Designing a Minibinder for Arsenate Reductase

How can a small protein settle against a surface crowded with positive charge? This site on arsenate reductase is built largely from loops rich in arginine and lysine, with a few nonpolar side chains among them. Charged groups are comfortable in water, so a binder that covers them must make up for the water it displaces.

Target sequence: MSEITIWHNPRCAKSRQTLELLRARGIEPKIVEYLKARPSVEQLRDAAKKLSARPADMMRKKEPAWRERDLNNAESDDDLFEAMFHEPVLIERPIVFRGDTAVIGRPPEAVLAII

Starting binder, 76 residues: NNMSFEELFKWFMKSQGELYSDPLSRLFNAPPSQKQKAFDGVLEKVKADWDDFDPKEQPLVKGLIKLLRERVVLNQ

All structures and binding effects here are computed rather than measured, and they may be mistaken. Each round makes one swap in the incumbent, the best design so far.

Problem: Round 1 changes A to G at position 48, in the binder's second helix. The alanine lies against target K62 and E63, and its backbone hydrogen-bonds to target R60. What does removing its methyl group do?

Solution: The variant ranks lower, and A48 stays. No reliable pose emerges, but glycine probably gives up packing and loosens the helix.

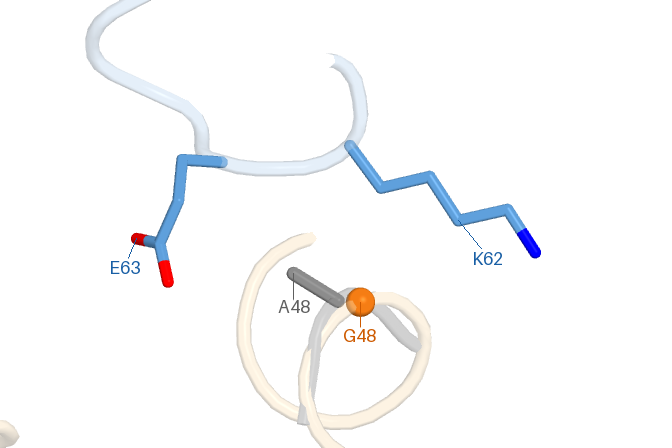
A to G at position 48 beside target K62 and E63, with the old side chain gray, the new one orange and target residues blue. In every panel, a dashed line is a polar contact in that particular model; only those that persist from model to model count as bonds in the text.

Problem: Binder E44, also in the second helix, rests against target P64 and forms a salt bridge with target R67. How does round 2, E to Q at position 44, fare?

Solution: It scores below the incumbent and is dropped. Its placement is uncertain. Glutamine keeps roughly the same shape without the charge, which suggests that the salt bridge matters.

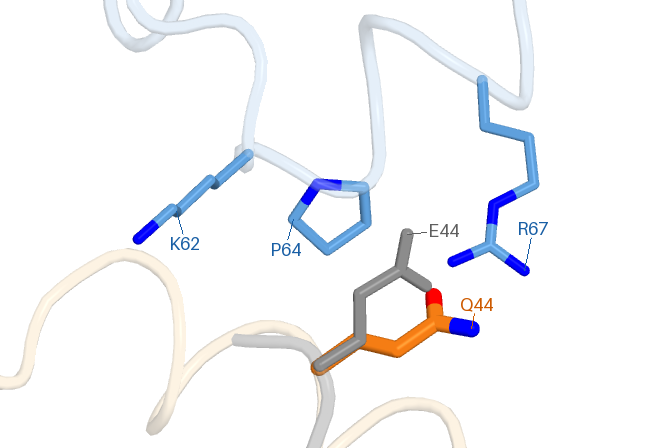
E to Q at position 44, with target K62, P64 and R67.

Problem: Round 3 swaps A to L at position 48. What happens when a larger nonpolar group replaces the methyl touching target K62 and E63?

Solution: Leucine is predicted to destabilize the complex, so alanine remains. The new contacts cannot be assigned, though a branched side chain may need more room than is available.

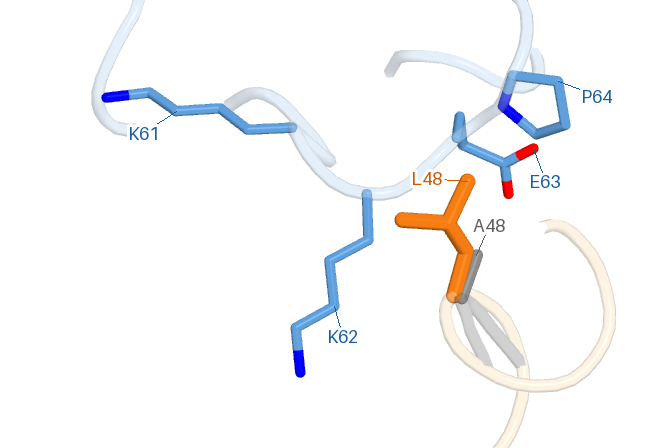
A to L at position 48, overlaid on the incumbent's pose, with target K61, K62, E63 and P64.

Problem: Round 4 reverses a charge with E to R at position 44, where glutamate meets target P64 and R67. How does it compare?

Solution: The swap underperforms in silico and is set aside. There is no dependable pose, but repulsion from target R67 is a plausible cause.

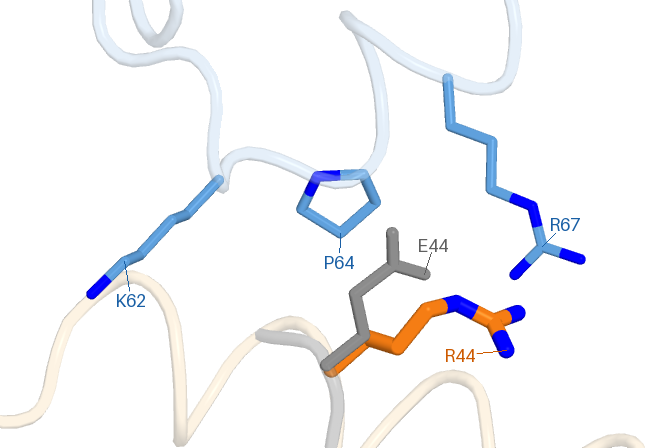
E to R at position 44, near target K62, P64 and R67.

Problem: In the binder's first helix, E18 makes a salt bridge with target R11. What follows from E to R at position 18 in round 5?

Solution: The design ranks lower, leaving E18 in place. Its geometry is unresolved. Presumably an attractive pair has become a repulsive one.

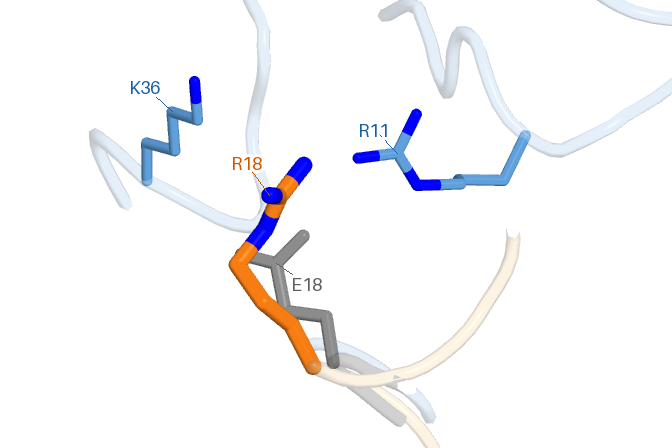
E to R at position 18, with target R11 and K36.

Problem: Round 6 tries E to K at position 44. How does a flexible amine do in place of the acid that contacts target P64 and R67?

Solution: Lysine scores below glutamate and is not kept. Its position cannot be trusted, but like arginine it would bring positive charge toward target R67.

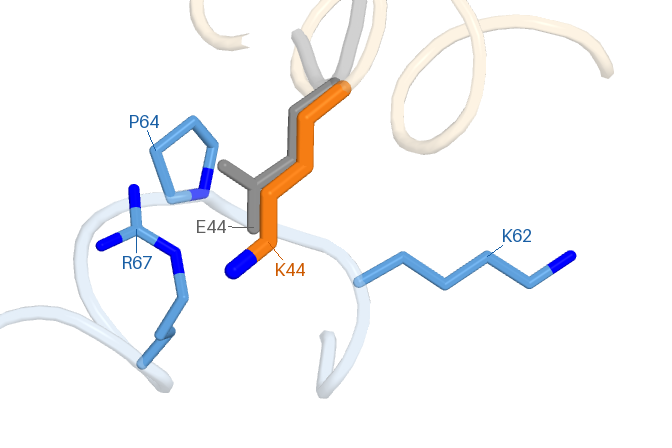
E to K at position 44, overlaid on the incumbent's pose, with target K62, P64 and R67.

Problem: Round 7 swaps E to M at position 44. Glutamate touches both the nonpolar ring of target P64 and the charge of target R67, so what does an oily side chain do here?

Solution: Methionine is predicted to destabilize the complex, and E44 stays. No clear arrangement emerges. Any contact with the proline apparently fails to repay the lost charge pairing.

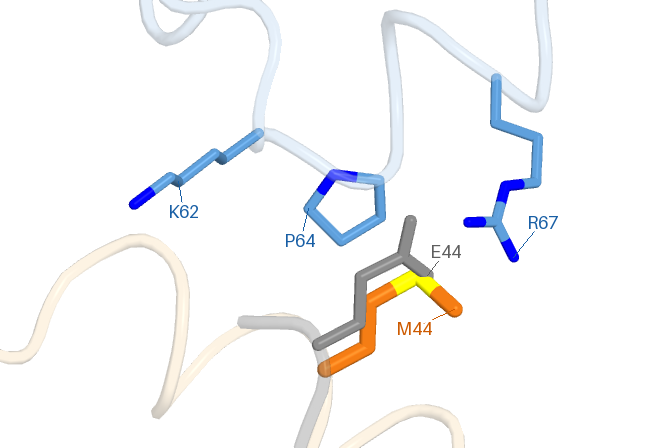
E to M at position 44, beside target K62, P64 and R67.

Problem: Binder D54 sits in a loop and forms a salt bridge with target R16. What comes of round 8, D to W at position 54?

Solution: The two designs rank about level, and the incumbent stays. Tryptophan lies against target A13, R16 and Q17, and this broader contact may offset the missing salt bridge.

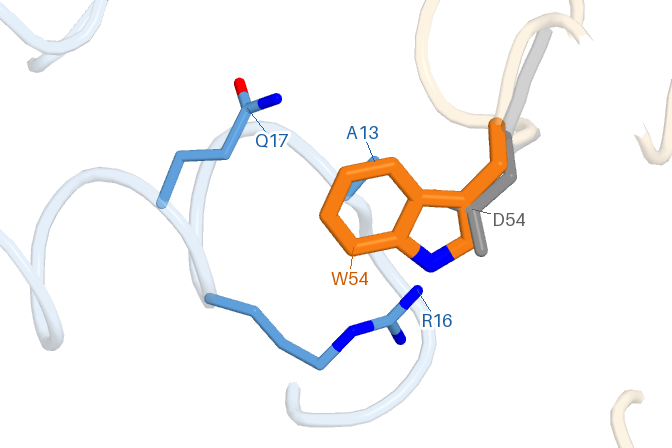
D to W at position 54, with target A13, R16 and Q17.

Problem: Round 9 makes the swap D to N at position 54. How does an amide compare with the similarly sized acid that pairs with target R16?

Solution: Asparagine underperforms in silico and is discarded. Its contacts are uncertain, but it probably loses the charge pairing without supplying tryptophan's broad surface.

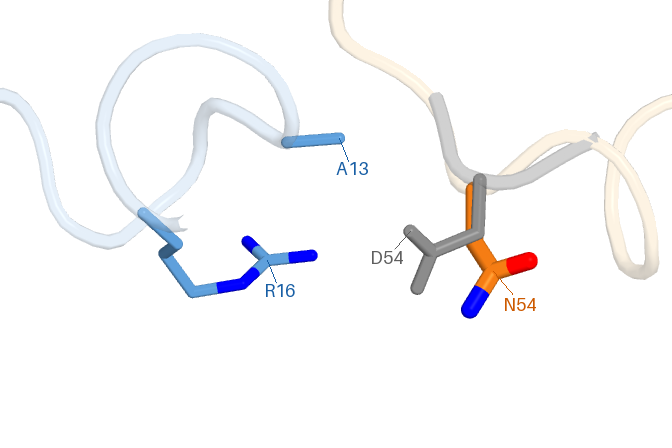
D to N at position 54, overlaid on the incumbent's pose, with target A13 and R16.

Problem: Binder L19, in the first helix, makes a nonpolar contact with target L35. Where does round 10, L to Y at position 19, land?

Solution: It ranks lower, so the incumbent is unchanged. The binder cannot be placed reliably. The larger, rigid ring may fit poorly in this spot.

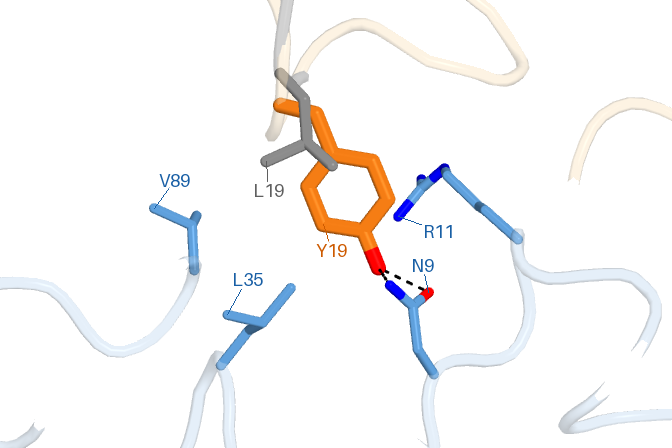
L to Y at position 19, with target N9, R11, L35 and V89.

Problem: Round 11 introduces an acid through A to E at position 48. Alanine contacts target R60, K62 and E63, a mixture of charges. What is the effect?

Solution: Glutamate scores below alanine, which is retained. Without a settled pose the cause is open, but crowding or repulsion from target E63 could contribute.

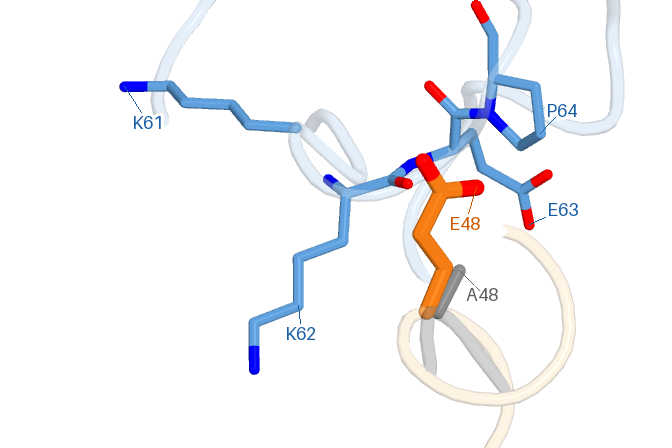
A to E at position 48, overlaid on the incumbent's pose, with target K61, K62, E63 and P64.

Problem: Binder P23, in the first helix, has no consistent contact with the target. What does P to Y at position 23 do in round 12?

Solution: The variant ranks far higher and becomes the incumbent. Y23 rests against target P64. Elsewhere, binder Q16 gains a hydrogen bond to the backbone of target R11, and binder L19 now touches that arginine, while binder D54 loses its salt bridge with target R16. Aromatic rings pair well with proline rings, which may explain the gain. Removing a proline may also steady the binder's helix, and this swap does not separate the two effects.

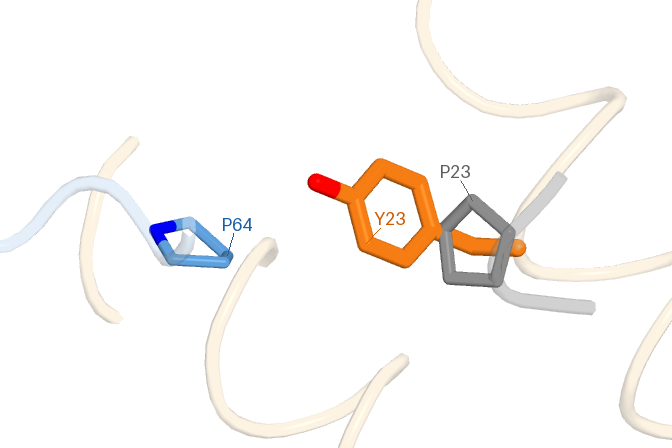
P to Y at position 23, with target P64.

Problem: Round 13 starts from the new incumbent and swaps Y to E at position 23. How does an acid serve where the ring meets target P64?

Solution: It scores far below tyrosine, so Y23 carries forward. No trustworthy pose results. Glutamate suits helices, so simply being free of proline seems insufficient, and the ring probably contributes.

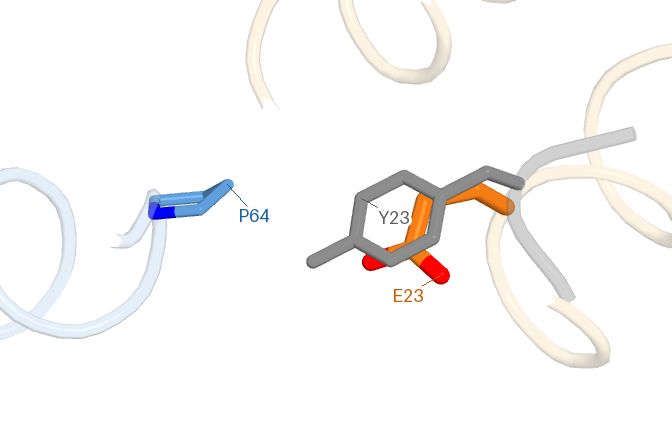
Y to E at position 23, beside target P64.

Problem: With binder Y23 present, round 14 repeats E to K at position 44. Glutamate still contacts target P64 and R67. What happens in this setting?

Solution: Lysine is predicted to destabilize the complex severely and is rejected. The pose is again undetermined. The tyrosine apparently cannot make up for a like charge facing target R67.

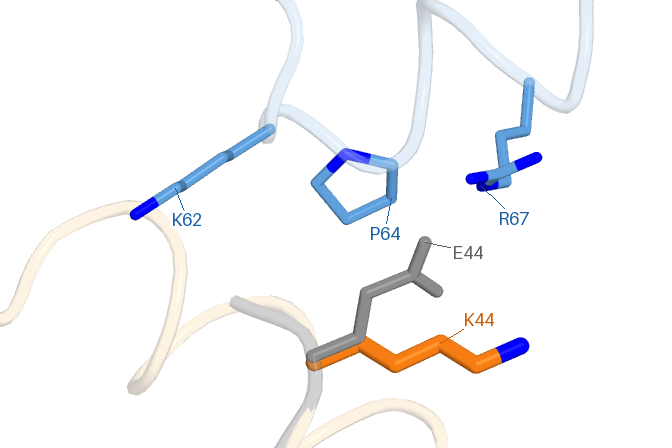
E to K at position 44, with target K62, P64 and R67.

Problem: Round 15 tries A to H at position 48. How does a polar ring fare where alanine nestles against target K62 and E63 and bonds through its backbone to target R60?

Solution: Histidine underperforms in silico by a wide margin, and A48 stays. Its contacts are unknown, but together with leucine and glutamate it points to a limit on size.

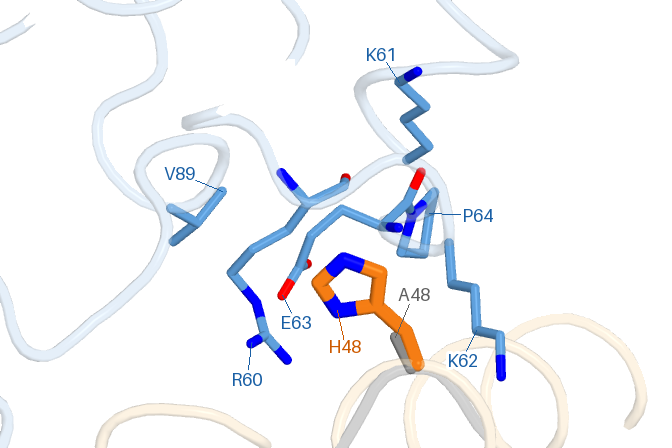
A to H at position 48, overlaid on the incumbent's pose, with target R60 through P64 and V89.

Problem: Round 16 swaps E to D at position 44, keeping the charge while shortening the side chain that reaches target P64 and R67. What difference does one methylene make?

Solution: The design ranks far lower, and glutamate remains. Aspartate still forms the salt bridge with target R67 but no longer lies against target P64. Reach and nonpolar contact therefore seem to matter alongside charge, and aspartate's weaker preference for helices may add to the cost.

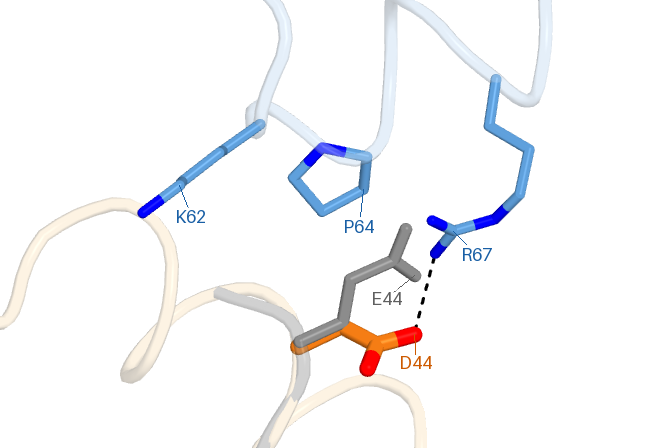
E to D at position 44, near target K62, P64 and R67.

Problem: In the incumbent, binder L19 leans against target R11. Round 17 swaps L to D at position 19. How does a short acid compare with the nonpolar side chain?

Solution: Aspartate is predicted to stabilize the complex, and this design becomes the incumbent. D19 keeps contact with target R11, adds a salt bridge to it and hydrogen-bonds to target N9. Binder E18 gains packing against target R11 and a salt bridge with target K36, while binder S15 loses its backbone hydrogen bond to target R11. A compact acid likely suits this polar, positive patch better than leucine does.

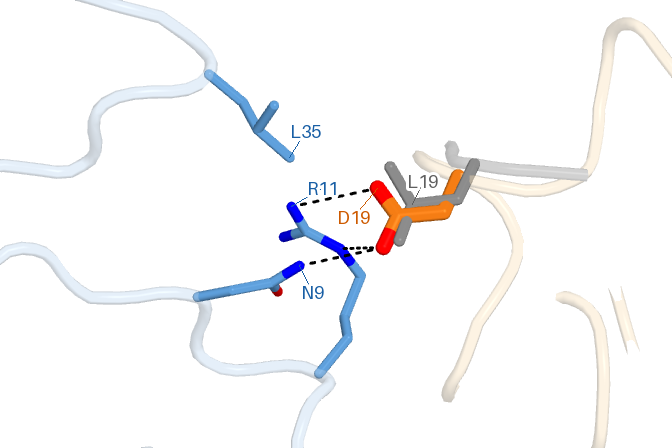
L to D at position 19, with target N9, R11 and L35.

The best design overall carries P to Y at position 23 and L to D at position 19. It ranks far higher than the start, and its interface is predicted with confidence.

Final sequence: NNMSFEELFKWFMKSQGEDYSDYLSRLFNAPPSQKQKAFDGVLEKVKADWDDFDPKEQPLVKGLIKLLRERVVLNQ

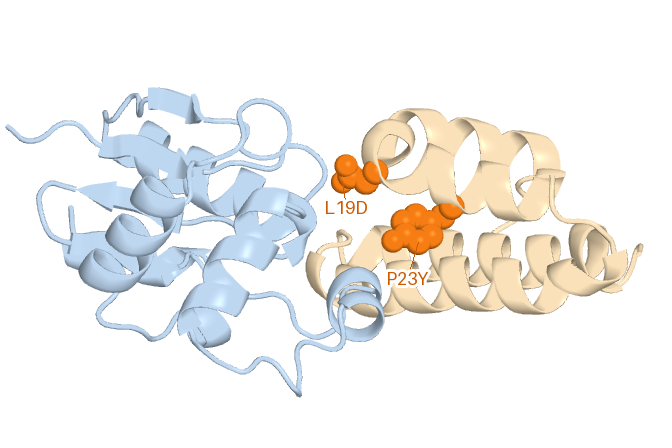
The whole final complex, with the target pale blue, the binder pale orange and the side chains that differ from the start as orange spheres.

For this target, the predictions favor well-placed acids together with nonpolar contact around target P64. On the binder's first helix, that means an aromatic ring such as tyrosine at position 23, and acids at 18 and 19 to meet target R11, with nearby target K36 and N9 as further partners. Binder Q16 adds a hydrogen bond to the target backbone.

On the second helix, the predictions favor glutamate at 44, for both charge and reach, and alanine at 48. In the modelled complex, binder D49 and D52 pair with target R60 and R93, D52 also reaches target R106, binder K45 pairs with target E63, and the backbone of binder D51 bonds to target K14, though no round tests these positions. Binder position 54 accepts aspartate or tryptophan about equally. The swaps to avoid, by these predictions, are arginine at 18, tyrosine at 19, glutamate at 23, a neutral, positive or shorter side chain at 44, glycine or bulk at 48, and asparagine at 54.